# Side-chain choices for a nanobody against a muconolactone isomerase domain

The target is a muconolactone isomerase domain-containing protein from Actinomycetes. Its binding site combines a helical stretch, a neighbouring β-sheet surface and the short loop that joins them. The binder is a 126-residue nanobody. All structures and binding effects here are computed rather than measured, and they may be mistaken.

Target sequence: MRMMLRLQVPAEAGSQAMRAGRIGPLMQDLMKRVQPEAAYFHEQNGMRGASIVFDLESPALMPAIAEPLYQELGATVEFLPVMNMEDMQQALAEVQPDS

Starting nanobody: EVQLLESGGGEVQPGGSLRLSCAASGFTSSIKMMSWYRQAPGKQREWVSTIVIGWFPMYAESVKGRFTISRDNAKNTLYLQMSSLRAEDTAVYYCAAGKEAVIRGDTFPEKAMDYWGQGTLVTVKP

Predicted starting complex, target first:
């Protein structure tokens, strides 16, 4: 299932993780684990964030993806099902019965 | 437009160290990431390291723990500190920059880079 993981790191925890050199290895481990279609890094309200689109093979994988972000960064983590244009075209075909 | 100029290449013995520099000039405020790539003779160019500006560095497994990427924001200069050099590190090293901070898979593909330097040769003698 195409999923977007959105994370946001509190400003102080993020700064502590930056000074300790922990953000890079955590992000590399995350990228290696999920093999994203695309990952974008941004800031919102003075806090570091990322938006990561990937294929989630099973909801049972969510704790392994999220727990290091909770424990090491104190991040907020959200998982949102998303569609690209091809997914949207398929969805429209399924909700528009034979006319 | 952005121009990138590498320097610091040369010959070194195995186990030695080198520091590469990449000076960026032009419209550098558009740059969101900077990277090092390398191309050994007869091989395809491969990703070495990237720094996402304002965020964090990332490294290829083959160089992790031996190479350190850094950037001097005031000078718009990217560095690659290489240590514990091995014969397989012999390559032309390229500086690259991208206008978007995007990752695909677990690496930074060359297609994501908008600007390239000319390269600097690093030779680790056998």
């Amino acid at each position: 299932m195409r999923m977007m993981l959105r994370l946001q790191v509190p400003a102080e925890a993020g700064s502590q993780a930056m000074r300790a050199g922990r953000i890079g290895p955590l992000m590399q481990d995350l990228m290696k684990r999920v093999q994203p279609e695309a990952a974008y890094f941004h800031e919102q309200n003075g806090m570091r964030g990322a938006s990561i689109v990937f294929d989630l093979e099973s909801p049972a994988l969510m704790p392994a993806i999220a727990e290091p972000l909770y424990q090491e960064l104190g991040a907020t983590v959200e998982f949102l099902p998303v569609m690209n244009m091809e997914d949207m075209q398929q969805a429209l075909a399924e909700v528009q019965p034979d006319s | 437009e952005v121009q990138l100029l590498e320097s610091g290449g040369g010959e070194v013995q195995p186990g030695g160290s080198l520091r590469l520099s990449c000076a960026a000039s032009g419209f550098t405020s558009s740059i969101k990431m900077m990277s090092w790539y390398r191309q050994a003779p007869g091989k395809q160019r491969e990703w070495v390291s990237t720094i996402v500006i304002g965020w964090f560095p990332m490294y290829a497994e083959s160089v992790k723990g031996r190479f350190t990427i850094s950037r001097d924001n005031a000078k718009n200069t990217l560095y690659l500190q290489m240590s514990s050099l091995r014969a397989e590190d012999t390559a032309v090293y390229y500086c690259a920059a991208g206008k978007e901070a995007v990752i695909r898979g677990d690496t930074f593909p060359e297609k994501a880079m908008d600007y390239w330097g000319q390269g600097t040769l690093v030779t680790v003698k056998p």

Numbering runs sequentially along each chain and follows no antibody scheme. In the starting model, CDR2 residues Trp55, Phe56 and Met58 together cover target Ile23, Gly24, Met27 and Gln28 on the helix and Phe41, Arg48 and Gly49 on the strands. CDR3 residues Val102 to Asp106 lie along the target from Gln35 to Phe41 and also reach Met31. Framework Glu61 forms a salt bridge with target Lys32.

Each variant is built on the template, meaning the best design so far, and compared with it. Mutations carry forward only when a variant becomes the new template.

1. The F56G substitution enhances predicted affinity and gives a new template. Binder Phe56 lay against target Ile23, Gly24, Met27 and Phe41, whereas glycine only grazes Met18 and Gly24. Its neighbours gain, however: Val52 meets target Phe41, Gly54 hydrogen-bonds through its backbone to Arg48, and Trp55 forms a backbone hydrogen bond with Gly24. Removing the ring probably lets the rest of CDR2 settle more closely.

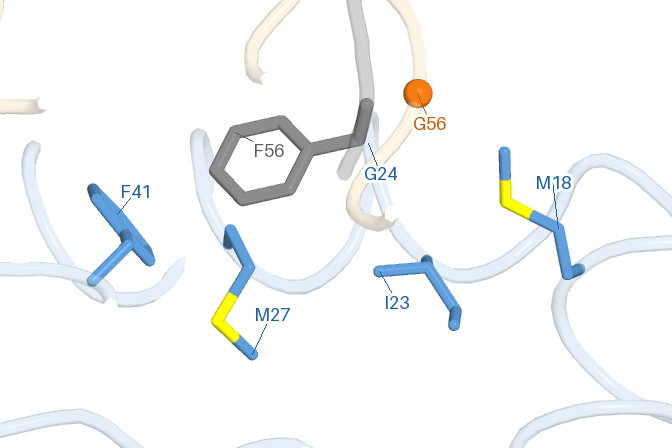
F56G is shown with target Met18, Ile23, Gly24, Met27 and Phe41, with the old side chain gray, the new one orange and target residues blue. Here and below, any dashes link polar atoms that lie close in one sampled model; the text follows the consensus of the predictions, so the two can differ.

2. When Y59L+D106Y is introduced into the template, predicted binding weakens. Leucine keeps the hydrogen bond that binder Tyr59 made to target Gln28, which uses the binder's backbone. Binder Asp106 rested on target Met31 and Lys32 and hydrogen-bonded to Gln35, while tyrosine merely brushes Gln35. The visible loss is at position 106, although neither mutation is tested alone.

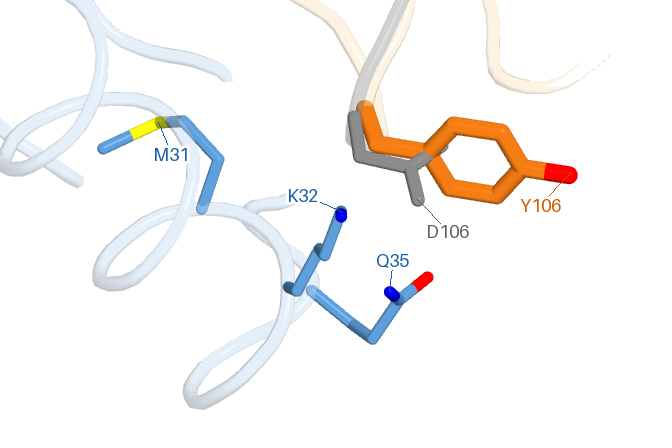
D106Y is shown with target Met31, Lys32 and Gln35.

3. Variant M58H+D106Y is predicted to be affinity-lowering. In the template, Met58 lies against target Met27 and Gln28, and Asp106 engages Met31, Lys32 and Gln35. Neither replacement can be placed reliably, so contacts cannot explain the result. A polar histidine may suit the helix less well than methionine, but the tyrosine could equally be responsible.

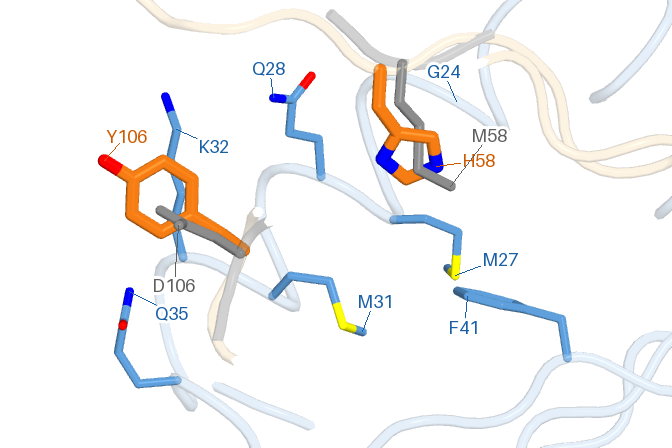
M58H+D106Y is shown with target Met27, Gln28, Met31, Lys32 and Gln35.

4. The W55I substitution sharply reduces predicted affinity. Binder Trp55 spans target Ile23, Met27, Phe41, Arg48 and Gly49, and its backbone bonds to that of Gly24. The position of isoleucine is uncertain in the model. Although hydrophobic, it is probably too small to bridge helix and sheet as the broad indole ring does.

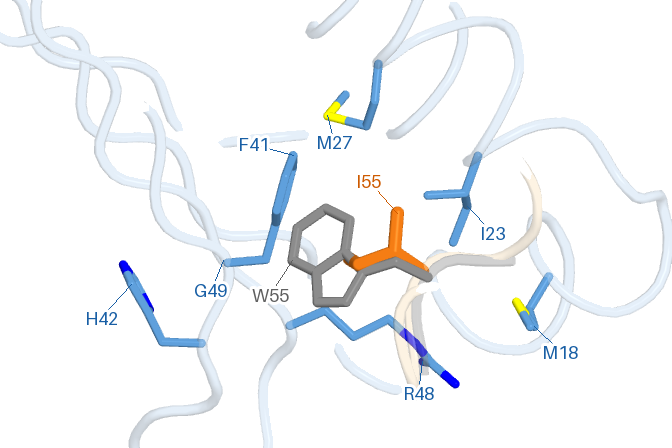
W55I is shown with target Ile23, Met27, Phe41, Arg48 and Gly49.

5. With A101I+I103M in the template, modelled binding is weakened. Methionine preserves the contacts of binder Ile103, touching target Met31 and Phe41 and pairing with the Ala39 backbone. Ile101 still touches target Phe41 but loses the backbone hydrogen bond that alanine made with it. Binder Val52 also leaves Phe41, and Asp106 loses its bond to target Gln35. The branched side chain at 101 may push the backbones apart, though the two mutations cannot be separated here.

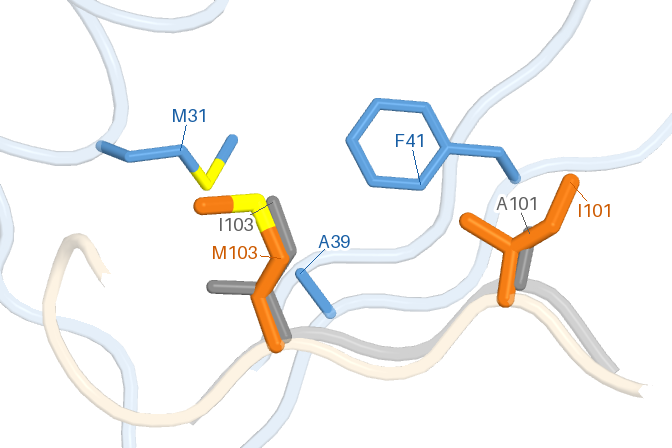
A101I+I103M is shown with target Met31, Ala39 and Phe41.

6. Variant W55V is computed to lower affinity. Valine retains contact with target Ile23 and Phe41, but the tryptophan's reach to Met27, Arg48 and Gly49 is gone, as is the backbone bond to Gly24. This suggests that a small hydrophobic residue can fill only part of the patch.

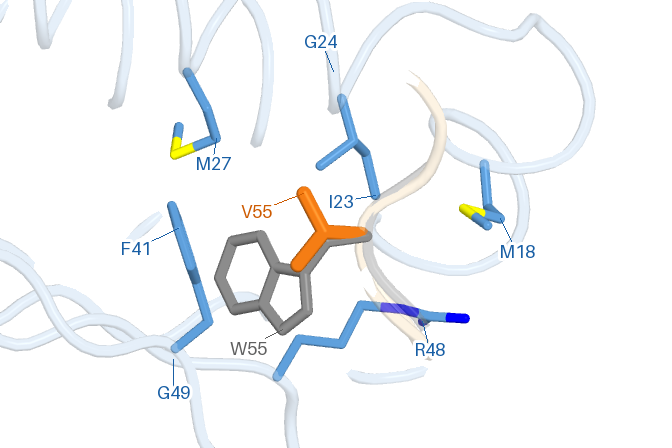
W55V is shown with target Ile23, Gly24, Met27, Phe41, Arg48 and Gly49.

7. The A101R substitution reduces expected affinity. Binder Ala101 sits against target Phe41, close enough for their backbones to hydrogen-bond. Arginine has no dependable modelled position, so the cause remains open. A long, charged side chain is plausibly hard to accommodate where a methyl group was enough.

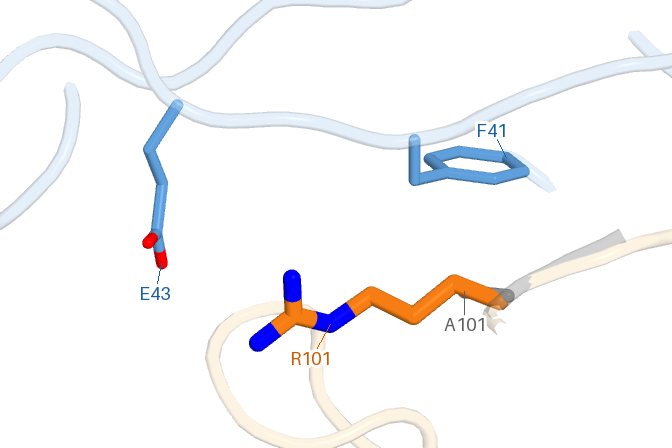
A101R is shown with target Phe41 and Glu43.

8. When A101K+I103P is introduced, predicted binding is greatly weakened. Binder Ala101 and Ile103 form backbone hydrogen bonds with target Phe41 and Ala39, much as adjacent β-strands do. The model places neither new residue with confidence. Proline lacks an amide hydrogen and restricts the backbone, while lysine adds length and charge, so either could disturb this pairing.

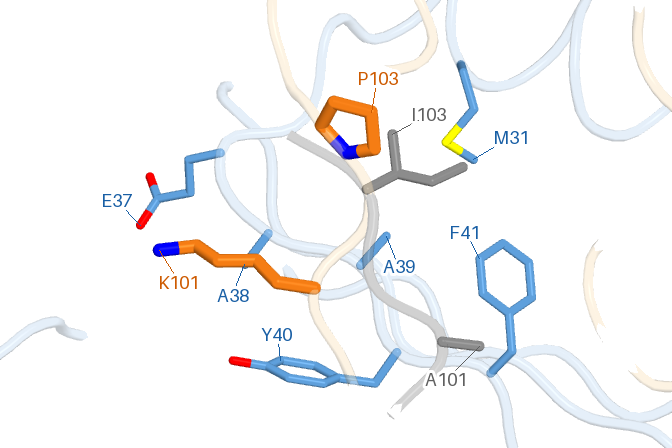
A101K+I103P is shown with target Met31 and the strand from Glu37 to Phe41.

9. Variant M58N is predicted to be affinity-lowering. It removes the methionine that rests on target Met27 and Gln28, and where the asparagine would sit is unclear. A short polar amide is likely a poor substitute beside Met27, because burying it costs hydrogen bonds to water.

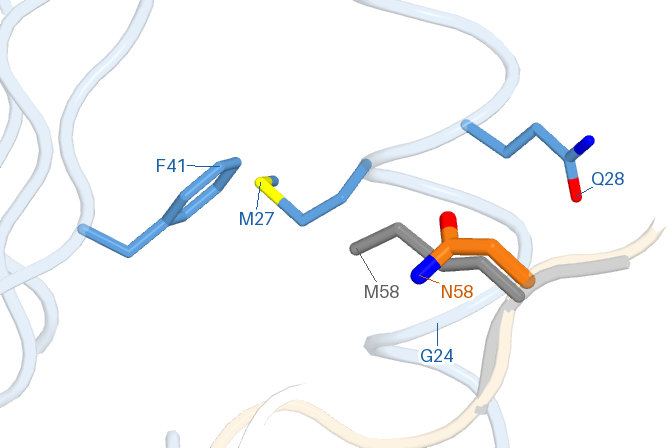
M58N is shown with target Gly24, Met27, Gln28 and Phe41.

10. The W55L+E100I pair strongly reduces computed affinity. Binder Glu100 only skims target Tyr40, whereas Trp55 covers a wide patch of helix and sheet. Neither replacement has a reliable placement. Given the two single mutations at position 55, losing tryptophan is the likelier cause, but E100I may contribute.

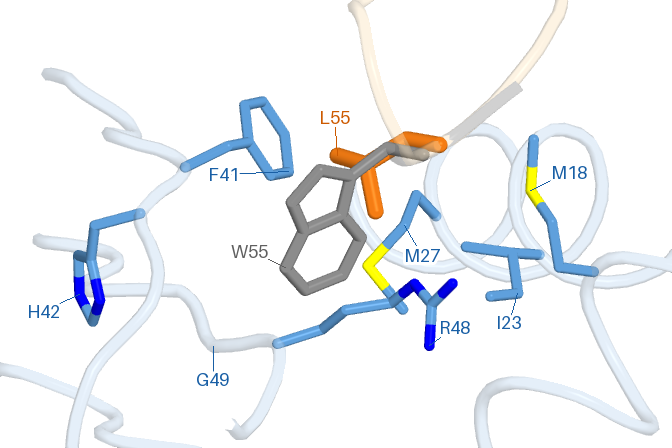
W55L is shown with target Ile23, Met27, Phe41, Arg48 and Gly49.

11. When M58F is introduced, predicted binding improves, and this variant becomes the template. Phenylalanine keeps methionine's contacts with target Met27 and Gln28 and also reaches Phe41. Binder Ile103 gains packing against target Ala39 as well. A rigid aromatic ring seems to fill this nonpolar space more fully, which agrees with the poorer showing of the variants carrying polar asparagine or histidine here.

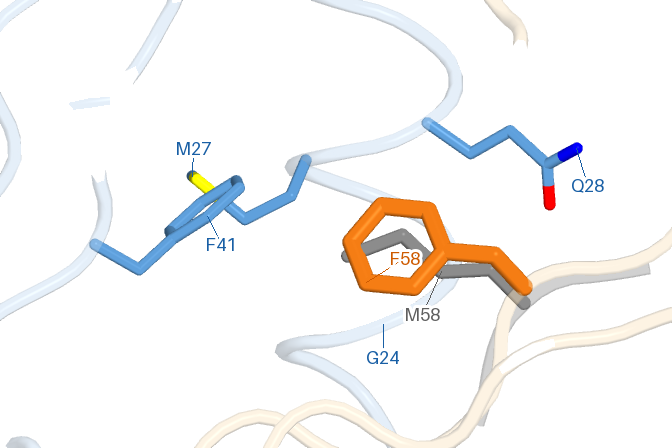
M58F is shown with target Gly24, Met27, Gln28 and Phe41.

12. Variant I103Y+A112D is predicted to be affinity-enhancing, and both mutations enter the template. Tyrosine keeps the contact with target Met31 and the backbone bond to Ala39, but trades packing against Ala39 for Pro36. Binder position 112 has no lasting target contact as either residue. Meanwhile, binder Arg104 loses its bond to the target Glu37 backbone, and Asp106 comes away from Met31 and Lys32. These contacts do not explain the gain, and neither mutation can claim it alone.

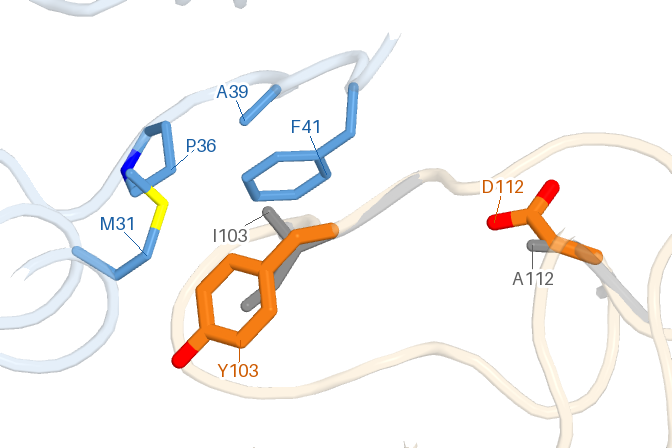
I103Y+A112D is shown with target Met31, Pro36, Ala39 and Phe41.

13. The G105K+D106A pair reduces modelled affinity. Binder Gly105 made a backbone hydrogen bond with target Pro36, whereas lysine loses it and only grazes Pro36 and Glu37. Alanine gives up the light touch of Asp106 on target Gln35. Binder Trp55 gains contact with target Ala50, apparently too little to offset a looser hold on the loop. Either mutation could cause that loosening.

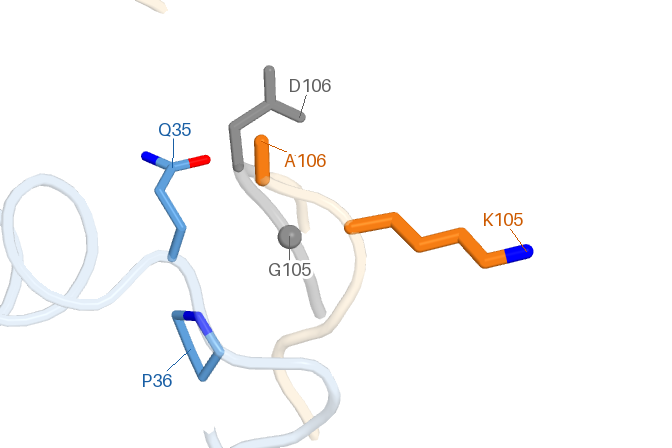
G105K+D106A is shown with target Gln35 and Pro36.

14. When G56W is introduced, predicted binding becomes much weaker. Where glycine scarcely reached target Met18, tryptophan lies against Met18, Ile23, Gly24, Met27 and Phe41, and binder Tyr103 also gains Phe41. However, binder Trp55 loses Ile23, Met27 and Phe41. The adjacent rings appear to compete for one surface, consistent with the result of F56G. A residue can make many contacts and still cost the design by displacing its neighbour.

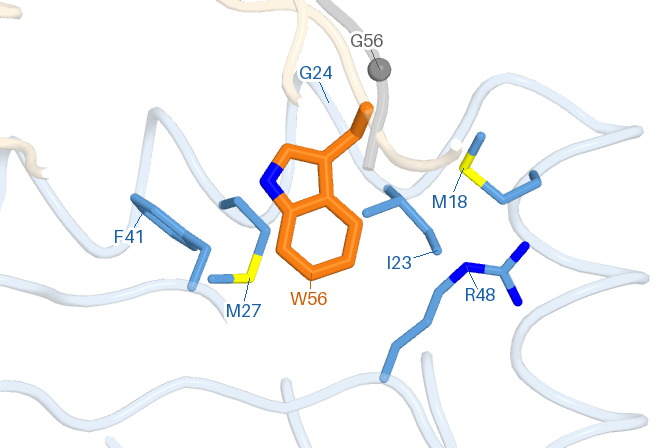
G56W is shown with target Met18, Ile23, Gly24, Met27, Phe41 and Arg48.

15. Variant R104Y is expected to lower affinity. Binder Arg104 rested against target Ala38, while tyrosine makes only glancing contact with Pro36, Glu37 and Ala38. The backbone bond from binder Gly105 to target Pro36 also disappears. Binder Trp55 gains target Leu7 and Ala50, and Asp106 regains its bond to Gln35, but the poorer fit along the loop and strand seems to matter more.

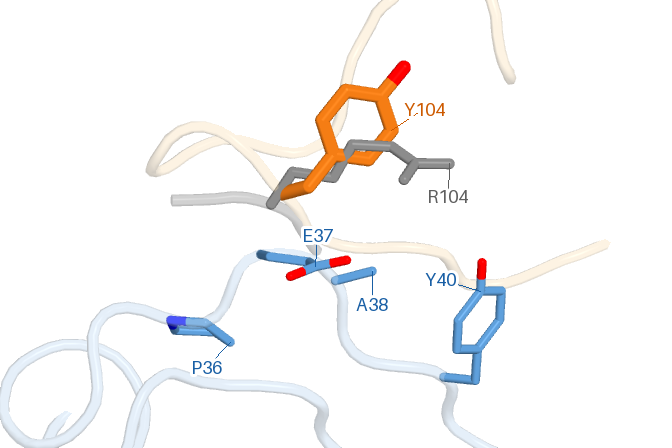
R104Y is shown with target Pro36, Glu37, Ala38 and Tyr40.

16. The A101Y substitution greatly reduces predicted affinity. Tyrosine still touches target Phe41 but, like isoleucine before it, lacks alanine's backbone hydrogen bond. Binder Lys64 is no longer close to target Lys32, yet any relief of charge repulsion fails to compensate. Every variant with a larger residue at 101 fares worse, suggesting that close backbone approach requires a small side chain.

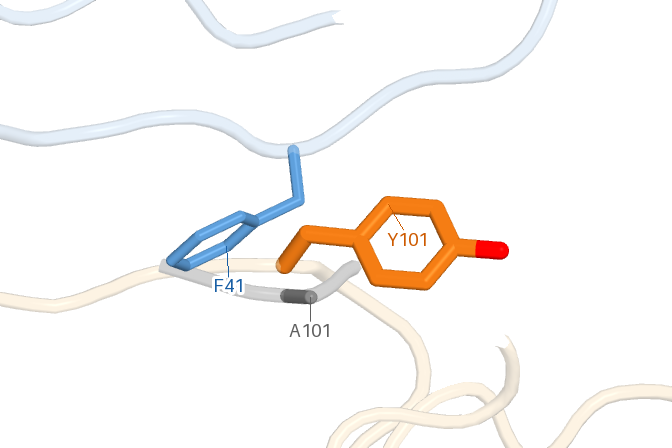
A101Y is shown with target Phe41.

17. When Y103I+G105R is introduced, predicted binding improves, giving a new template. The restored Ile103 trades target Pro36 for packing against Ala39 and Phe41, keeping Met31 and the backbone bond to Ala39. Arg105 preserves glycine's backbone bond to target Pro36 and adds contact with Gln35, so that bond does not require glycine. Binder Glu100 now settles against target Tyr40, and Asp106 returns to Met31 and Lys32. CDR3 appears better seated overall, though the share due to each mutation is unknown.

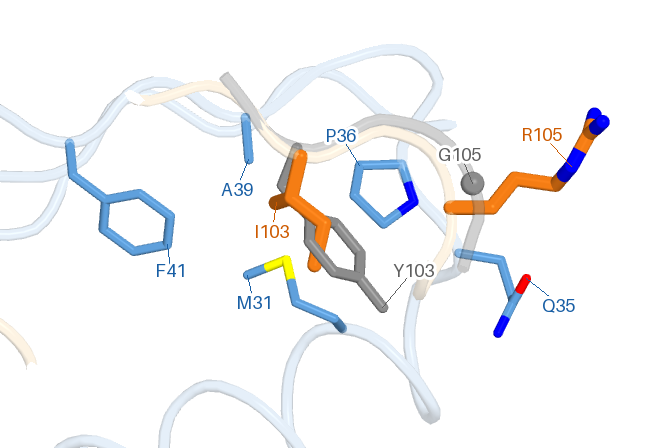
Y103I+G105R is shown with target Met31, Gln35, Pro36, Ala39 and Phe41.

Variant 17 is the best design overall and is predicted to bind far better than the start, with a confidently modelled interface. It carries F56G+M58F+G105R+A112D, with position 103 back at its original isoleucine.

Final nanobody: EVQLLESGGGEVQPGGSLRLSCAASGFTSSIKMMSWYRQAPGKQREWVSTIVIGWGPFYAESVKGRFTISRDNAKNTLYLQMSSLRAEDTAVYYCAAGKEAVIRRDTFPEKDMDYWGQGTLVTVKP

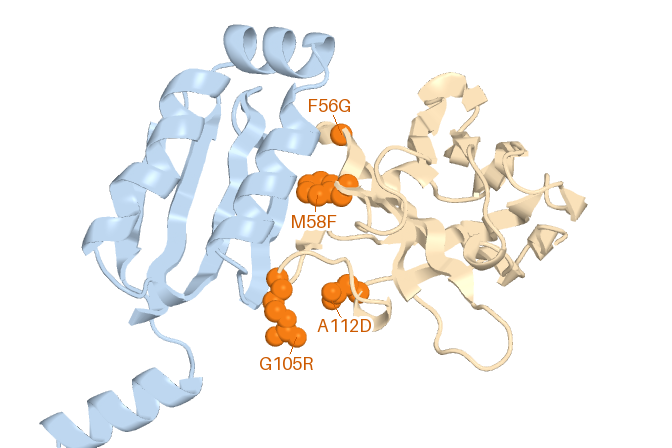
The final complex is shown with the target pale blue, the binder pale orange and the side chains that differ from the start as orange spheres.

In CDR2, the predictions favor aromatic residues that bridge the target's helix and Phe41: tryptophan at binder position 55 and phenylalanine at 58, with glycine at 56 apparently leaving them room. In CDR3, they favor backbone hydrogen bonds from positions 101, 103 and 105 to target Phe41, Ala39 and Pro36. The best combination has a small alanine at 101, a hydrophobic isoleucine at 103, arginines at 104 and 105 against target Ala38 and Gln35, and aspartate at 106 hydrogen-bonding to Gln35. Support for the choices at 103, 105 and 106 comes only from paired mutations, and any role of binder Asp112 is unexplained.

The predictions disfavor smaller aliphatic residues at binder position 55, large rings at 56, polar residues at 58, bulk at 101 and tyrosine at 104. Above all, they favor adding side-chain contact only where it leaves Trp55 seated and the CDR3 backbone paired with the target.